Scientist: The target is a HigA2-like helix-turn-helix domain-containing protein from Pseudomonadota.

Target sequence: MSVEHITPAGGNIFADLGFAPEEAANLLVRAQLMRELSSILKTRFSTQEEAATALDVSQARISDLYRGKIGRFTVDMLINLLSRVGRSVEVHIKAAA

Starting nanobody, numbered sequentially: QVQLAESGGGLVQAGGSLRLSCAASGRIDDFDVLGWFRQAPGKERDFVAGIIGYPGGTYYADSVKGRFTITRDNYKNTLYLQMDSLKPEDTAVYYCKGVSIFIEAGSYESVWGQGTLVTVSS

In silico complex, binder last:
Amino acid sequence: MSVEHITPAGGNIFADLGFAPEEAANLLVRAQLMRELSSILKTRFSTQEEAATALDVSQARISDLYRGKIGRFTVDMLINLLSRVGRSVEVHIKAAA
Amino acid sequence: QVQLAESGGGLVQAGGSLRLSCAASGRIDDFDVLGWFRQAPGKERDFVAGIIGYPGGTYYADSVKGRFTITRDNYKNTLYLQMDSLKPEDTAVYYCKGVSIFIEAGSYESVWGQGTLVTVSS
């Protein structure tokens, strides 16, 4: 058995992968921001080059975003990129369920 | 289908060192998370060490911090685990794992190697 396909039911996939709770929570937020930014860019631009020009970043950066290369992004960077496309980030803190 | 193959296991005396290798049949850079796990007889498979991204942050189980080092070589498509100051408690079958994360789907796909046995004698 060499391949597993996992779709966690609403859970934190990073927790499923064995990350400590603190790291899993950070990665989940990062993944959410990447998902939102990717959705916006794919809706607004036909090509990665157009998206890269609009955000003033390299096309490789856009490719990494669309490919979900979470280790190449930080929360800080993603907040800045979202601002460049007219989106602000509001933070709501709730108790871990 | 990318496959992973571990090697480098064997018998070593306590205090000794071993280096495990995990060769990928495709591009190792296509995985978002790479890791080593181990399973001692009669126990569940436990996390040992992991890398997320490239060059990547590294993560270690408390039981191996300071003794084990995980590294990757994208040119050779190989993940490594350098194990120093080995203890009898480290005796286990060691598995490498590659994970592809599908952020938009909220899912992931993982691939396991077949394992390599490490025995640490007193």

Colleague: Every structure and outcome here is computed, so the verdicts reflect predicted interfaces rather than measured affinities.

Scientist: The first trial swaps the binder's Ile101 to Tyr, Gly106 to Tyr and Glu109 to Arg, all in CDR3. The starting design has no reliable placement, so their contacts are unknown. Is the effect positive, negative or null?

Colleague: Negative, as predicted. The variant has no reliable placement either, leaving no contacts to explain why. The start remains the parent sequence.

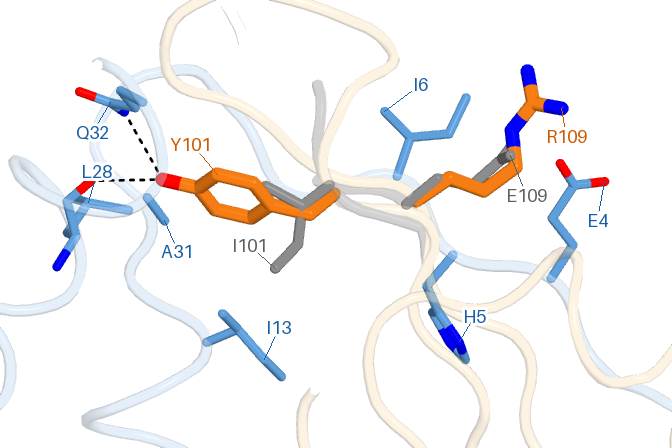
Ile101 to Tyr and Glu109 to Arg near target His5, Ile6 and Ile13, with the old binder overlaid on the new pose, old side chains gray, new ones orange and target residues blue. Throughout, dashed lines are the polar contacts of just the one model drawn; the text follows the consensus of the predictions, so the two can differ.

Scientist: How does Ile101 to Leu alone compare with the parent sequence?

Colleague: It probably outperforms it, and is carried forward. The binder now settles into a defined position, with Leu101 against target Phe14. Leucine branches farther from the backbone, which may fit this hydrophobic spot better.

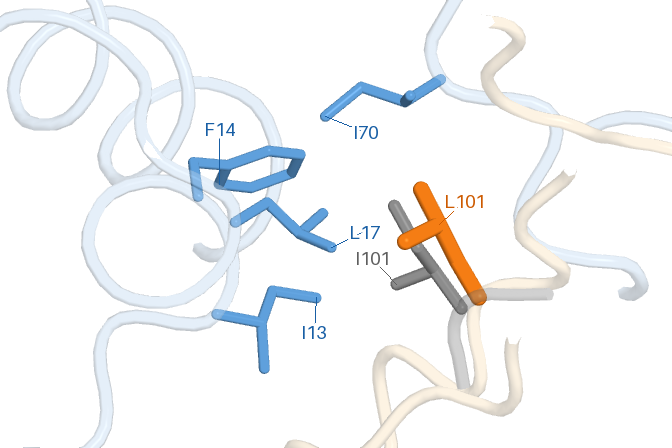
Ile101 to Leu beside target Ile13, Phe14, Leu17 and Ile70.

Scientist: Next is Pro55 to Asn in CDR2, where the proline has no consistent target contact. Is binding increased, decreased or unchanged?

Colleague: Predicted binding decreases and the placement becomes uncertain, so proline stays. Contacts don't explain this, though its ring may help shape the loop.

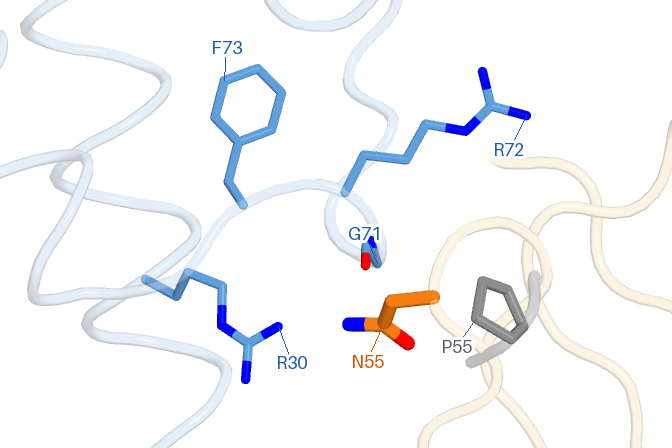
Pro55 to Asn, overlaid on the earlier pose, near target Arg30, Gly71 and Arg72.

Scientist: Ile52 in CDR2 rests against target Phe19 and Leu27. What is the effect of Ile52 to Val?

Colleague: About null in the predictions, so isoleucine stays. Valine keeps both contacts, suggesting the extra carbon is dispensable. Elsewhere, binder Asp29 gains a salt bridge to target Arg72, and binder Ile103 a hydrogen bond involving backbone with target Arg35, without a clear net benefit.

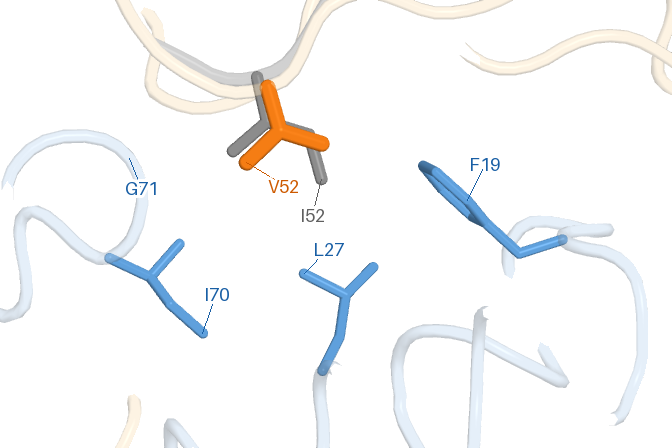
Ile52 to Val beside target Phe19, Leu27 and Ile70.

Scientist: Tyr108 in CDR3 pairs its backbone with target Ile6, lies against Ile6, Ile13, Asp16 and Leu17, and hydrogen-bonds to Asp16. How does Tyr108 to Glu fare?

Colleague: It probably falls far below the parent sequence, and cannot be placed reliably. Glutamate would remove the ring from a largely hydrophobic patch and put negative charge beside target Asp16.

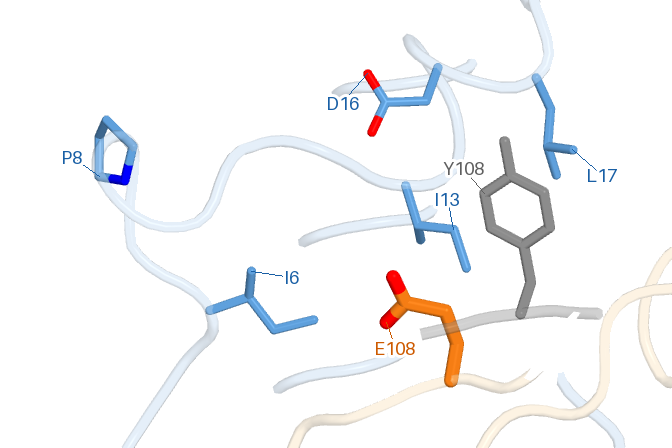
Tyr108 to Glu among target Ile6, Ile13, Asp16 and Leu17.

Scientist: Ile103 in CDR3 contacts target Ala31, Arg35, Gly68 and Ile70. How would you classify binding after Ile103 to Val?

Colleague: Decreased, by prediction, with no dependable docking. Valine may be too short to span the space between those target residues.

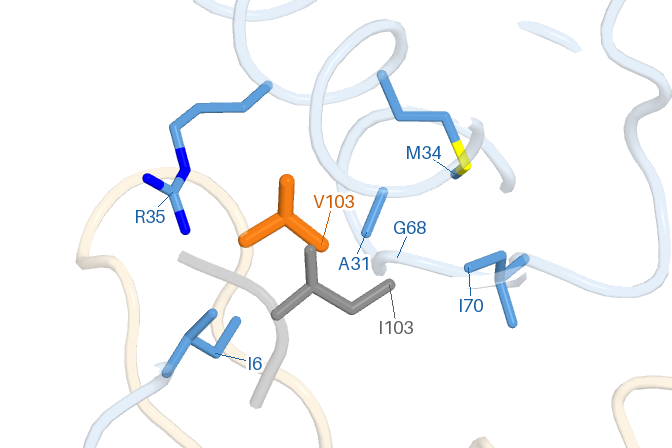
Ile103 to Val near target Ala31, Arg35, Gly68 and Ile70.

Scientist: Now Val99 to Glu, Phe102 to Tyr and Ile103 to Glu. In CDR3, Val99 meets target Leu17, Phe102 grazes His5, and Ile103 sits as before. Positive, negative or null?

Colleague: Strongly negative in the predictions, and the binding mode is unresolved. Two charges replacing hydrophobic contacts could be costly, even with target Arg35 nearby, but no single swap can be blamed.

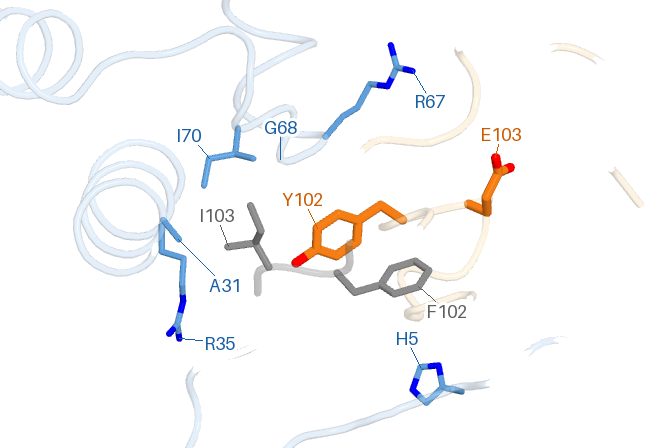
Phe102 to Tyr and Ile103 to Glu, overlaid on the earlier pose, near target His5, Arg35 and Ile70.

Scientist: How does Ile103 to Tyr compare, at that same site by target Ala31 and Ile70?

Colleague: It probably underperforms the parent sequence, with an uncertain placement. The ring may be too bulky. Together with valine, this suggests a site that wants a medium-sized aliphatic side chain.

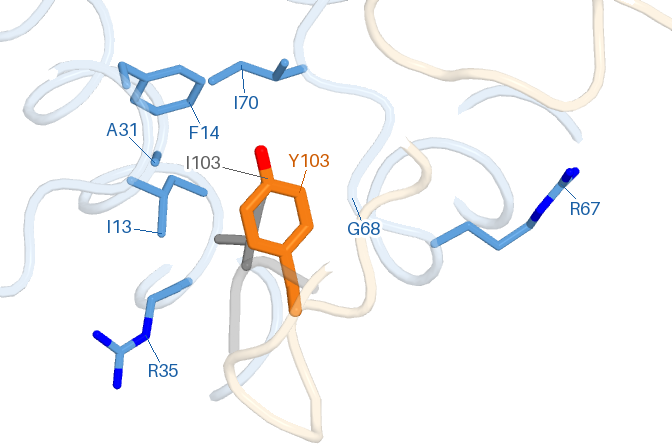
Ile103 to Tyr, overlaid on the earlier pose, near target Ala31, Arg35 and Ile70.

Scientist: Take Asp30 to Trp, Tyr59 to Lys and Gly106 to His. Asp30 in CDR1 brushes target Lys69, Tyr59 in CDR2 covers Phe19, Glu23 and Leu27, and Gly106 skims Ile6, Thr7, Pro8 and Ile13. What happens to binding?

Colleague: It is predicted to decrease, and no clear arrangement emerges. Losing the ring over target Phe19 and Leu27 is one possible cause among the three swaps.

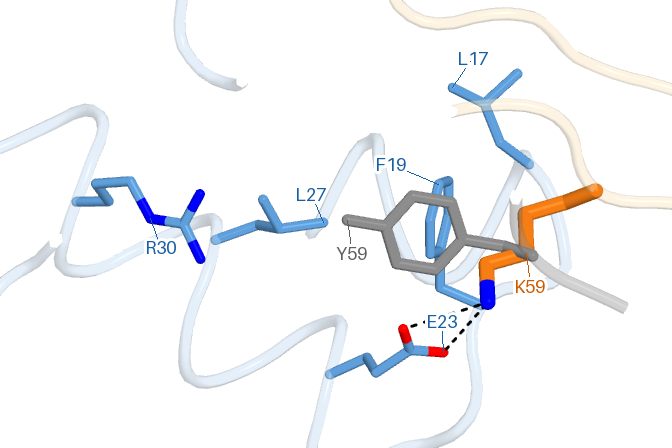
Tyr59 to Lys beside target Phe19, Glu23 and Leu27.

Scientist: What about Ile52 to Thr, Tyr108 to Phe and Glu109 to Ser? Ile52 meets target Phe19 and Leu27, Tyr108 bonds to Ile6 and Asp16, and Glu109 touches Val3 and hydrogen-bonds to His5.

Colleague: The computed effect is negative, with no trustworthy placement. Phenylalanine lacks a hydroxyl to offer target Asp16, threonine adds polarity to a greasy contact, and serine has less reach. Any of these could contribute.

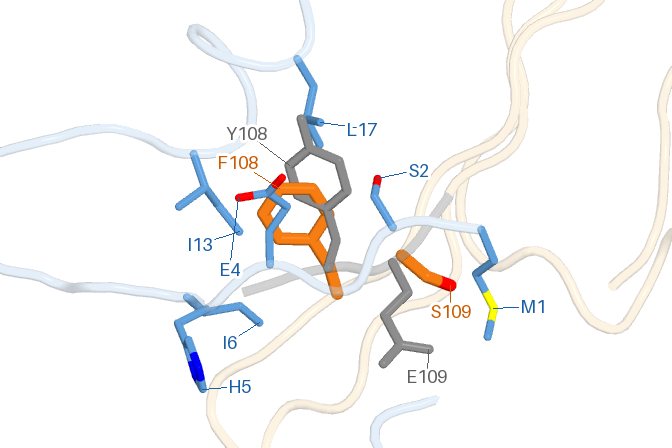
Tyr108 to Phe and Glu109 to Ser near target His5, Ile6, Ile13 and Leu17.

Scientist: Evaluate Ile103 to Leu, Ala105 to Val and Gly106 to Ile in CDR3. Ile103 occupies the site by target Ala31, Ala105 just reaches Thr7, and Gly106 skims Ile13 and the Ile6 to Pro8 stretch.

Colleague: This probably outperforms the parent sequence, and replaces it. Leu103 contacts target Ala31, Met34 and Gly68, Ile106 reaches Ile13, Ala31 and Arg35, and Val105 has no lasting partner. Extra hydrophobic contact with the helices may help, though the credit belongs to the set.

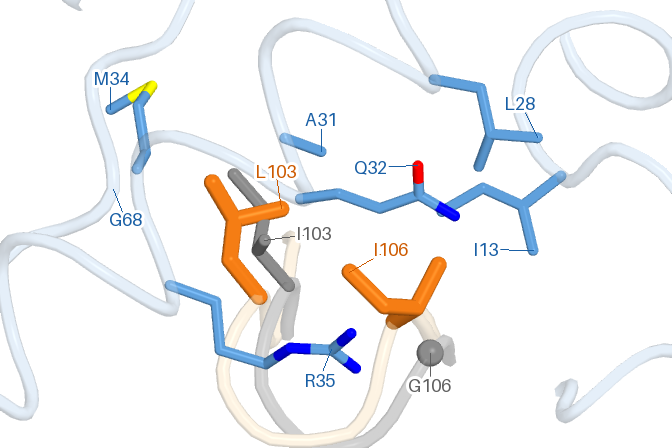
Ile103 to Leu and Gly106 to Ile near target Ile13, Ala31, Met34 and Arg35.

Scientist: Then Pro55 to Asn, Leu103 to Ile and Glu109 to Asp. Pro55 has no regular partner, Leu103 meets target Ala31, Met34 and Gly68, and Glu109 hydrogen-bonds to His5. Increased, decreased or unchanged?

Colleague: Sharply decreased, as modelled, and the docking is uncertain. Asn55 was already unfavorable alone, and the shorter aspartate may miss target His5, but their shares here are unknown.

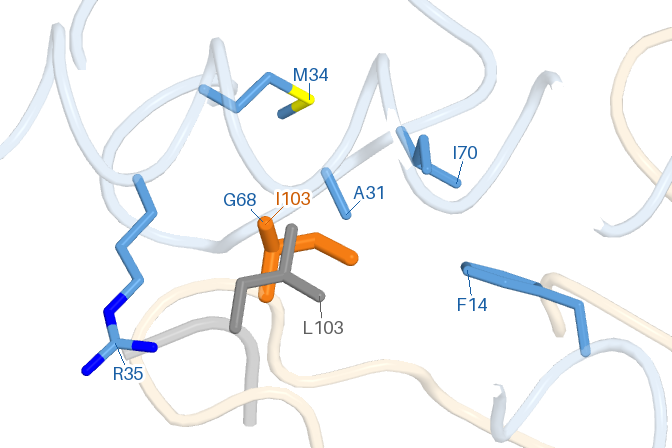
Leu103 to Ile near target Ala31, Met34 and Gly68.

Scientist: Consider Asp32 to Ser, Lys97 to Phe and Ser110 to Ala. Asp32 in CDR1 forms a salt bridge with target Lys69. In CDR3, Lys97 grazes target Asp16 and Leu17, while Ser110 pairs backbones with Glu4 and makes another hydrogen bond to it. What is the effect?

Colleague: Strongly positive in the predictions, making this the parent sequence. Ser32 hydrogen-bonds to the backbone of target Gly68, Ala110 keeps the backbone pairing, and Phe97 has no persistent contact. Binder Asp29 gains a salt bridge to target Arg72 and a bond involving backbone with Lys69, while binder Asp30 pairs with target Arg67. Binder Ile106 loses target Ile13, and binder Trp112 its bond to target Glu4. CDR1 may sit better against the basic patch, but no swap is isolated.

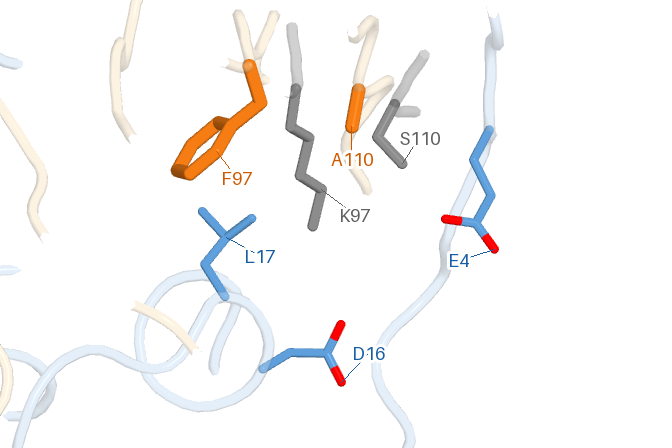
Ser110 to Ala and Lys97 to Phe near target Glu4, Asp16 and Leu17.

Scientist: Phe31 in CDR1 only brushes target Lys69. How does Phe31 to Leu compare?

Colleague: It probably does far worse than the parent sequence. Leu31 has no consistent target contact, and binder Trp112 loses its packing against target Ser2. That hardly explains so large a drop, so the ring may support the binder's own loop structure.

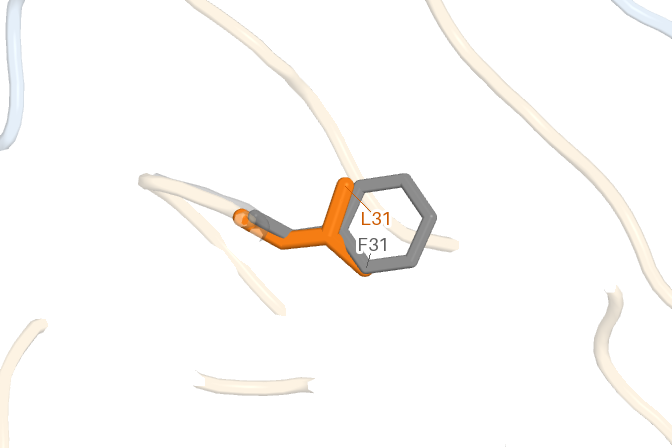
Phe31 to Leu, with no target residue close enough to be drawn.

Scientist: Now Ser32 to Thr, Glu109 to Leu and Ala110 to Phe. Ser32 bonds to target Gly68, Glu109 touches Val3, and Ala110 pairs with Glu4. How do you classify binding?

Colleague: Greatly decreased, by prediction. Leu109 contacts target Val3 and His5, and Phe110 keeps the pairing and reaches Leu17, but Thr32 loses the hydrogen bond. Binder Asp29 trades target Arg72 for Arg67 and Lys69, Leu101 loses target Ile70, and Leu103 trades target Ala31 for packing against Arg35. The added bulk may shift the whole fit.

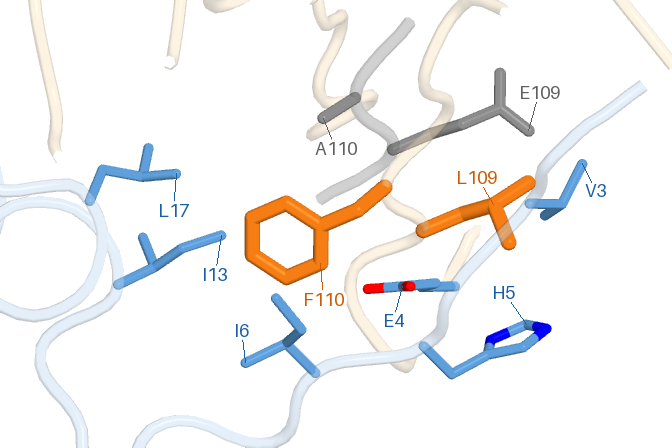
Ala110 to Phe and Glu109 to Leu near target Val3, Glu4, His5 and Leu17.

Scientist: Next, Asp30 to Glu, Tyr54 to Gln and Leu103 to Ile. Asp30 pairs with target Arg67, and Tyr54 in CDR2 has no regular partner. Leu103 meets target Ala31, Met34 and Gly68, with a bond involving backbone to Arg35. Positive, negative or null?

Colleague: The predicted effect is negative. Glu30 keeps its salt bridge and adds a bond to target Lys69, Gln54 stays free, and Ile103 keeps the packing but loses the Arg35 bond. Binder Asp29 loses target Arg72, Leu101 loses target Ile13, and Ile106 trades target Gly11 for Ala31. These scattered losses may outweigh the gains.

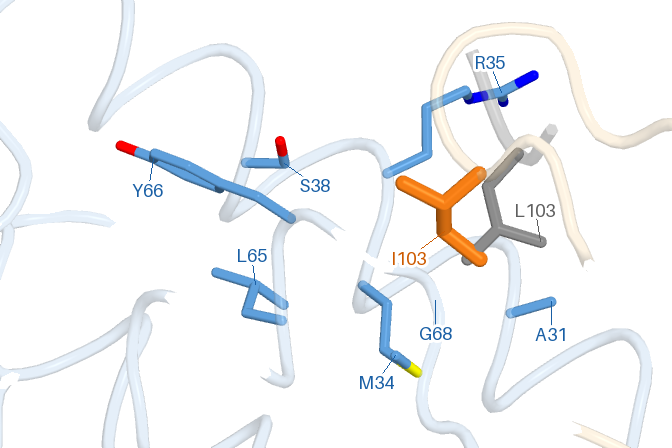
Leu103 to Ile near target Ala31, Met34, Arg35 and Gly68.

Scientist: Evaluate Phe31 to Leu, Val33 to Ile and Tyr54 to Gln. Phe31 brushes target Lys69, Val33 in CDR1 rests on Phe19, and Tyr54 lacks a steady partner.

Colleague: It probably falls well short of the parent sequence. Ile33 adds target Phe14, Gln54 grazes Gly71, and Leu31 has no lasting contact. Binder Arg45 loses its salt bridge to target Glu4, Leu101 loses target Ile13, and Leu103 its bond to target Arg35. Leu31 was very costly alone and could account for this.

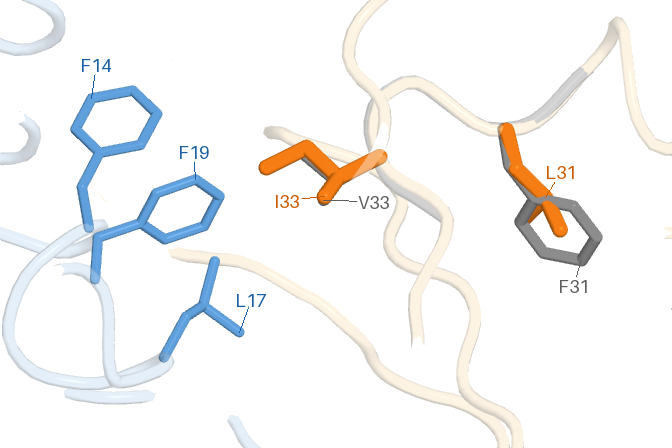
Val33 to Ile and Phe31 to Leu, with target Phe14, Leu17 and Phe19.

Scientist: Take Asp29 to Glu, Ser32 to Asp and Tyr108 to Leu. In CDR1, Asp29 bonds to target Lys69 and Arg72, and Ser32 to Gly68. Tyr108 lies among target Ile6, Pro8, Ile13 and Leu17, bonded to Asp16. What happens to binding?

Colleague: A large decrease is predicted, and the placement becomes unreliable. Leucine offers neither a ring nor a hydroxyl for target Asp16, and the CDR1 swaps may disturb the polar network. Their effects can't be separated.

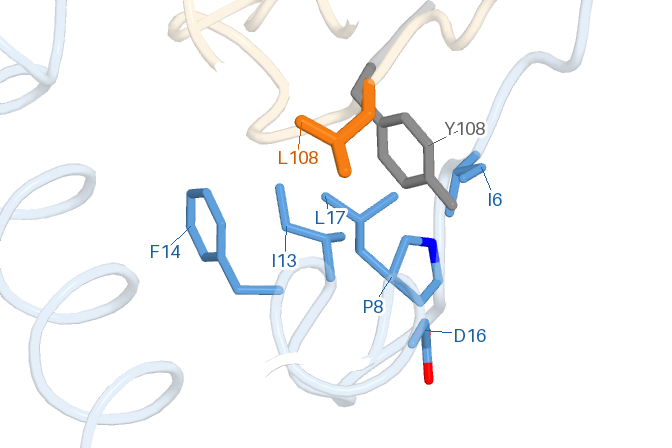
Tyr108 to Leu among target Ile6, Ile13, Asp16 and Leu17.

Scientist: Which design is best overall?

Colleague: The one carrying Ile101 to Leu, Ile103 to Leu, Ala105 to Val, Gly106 to Ile, Asp32 to Ser, Lys97 to Phe and Ser110 to Ala. It is predicted to bind far better than the start, with a confidently modelled interface.

Final sequence: QVQLAESGGGLVQAGGSLRLSCAASGRIDDFSVLGWFRQAPGKERDFVAGIIGYPGGTYYADSVKGRFTITRDNYKNTLYLQMDSLKPEDTAVYYCFGVSLFLEVISYEAVWGQGTLVTVSS

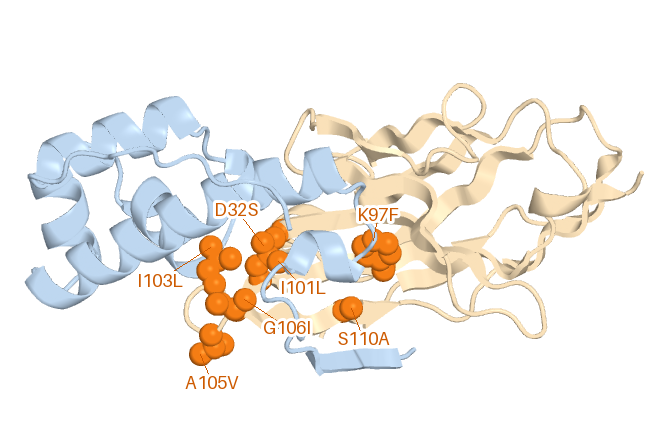
The whole final complex, with the target pale blue, the binder pale orange and side chains that differ from the start as orange spheres.

Scientist: What does this target want from a binder?

Colleague: The predictions favor backbone pairing from binder positions 108, 110 and 112 to the target strand at Ile6, Glu4 and Ser2. Tyrosine suits 108, covering target Ile13 and Leu17 while bonding to Asp16.

They also favor leucine at 101 against target Phe14, and a medium-sized aliphatic residue, here leucine, at 103 by target Ala31 and Met34. Binder Val33, Phe47, Ile52 and Tyr59 surround target Phe19, with valine tolerated at 52.

Around the edge, the favored design pairs its Asp29, Asp30, Glu104 and Arg45 with target Arg72, Arg67, Lys42 and Glu4, respectively, and uses a small serine at 32 to bond to target Gly68.

The predictions argue against glutamate at 108, valine or tyrosine at 103, and, less certainly, added bulk along the paired strand. They also favor keeping the binder's Phe31 and Pro55, although neither makes much contact with the target.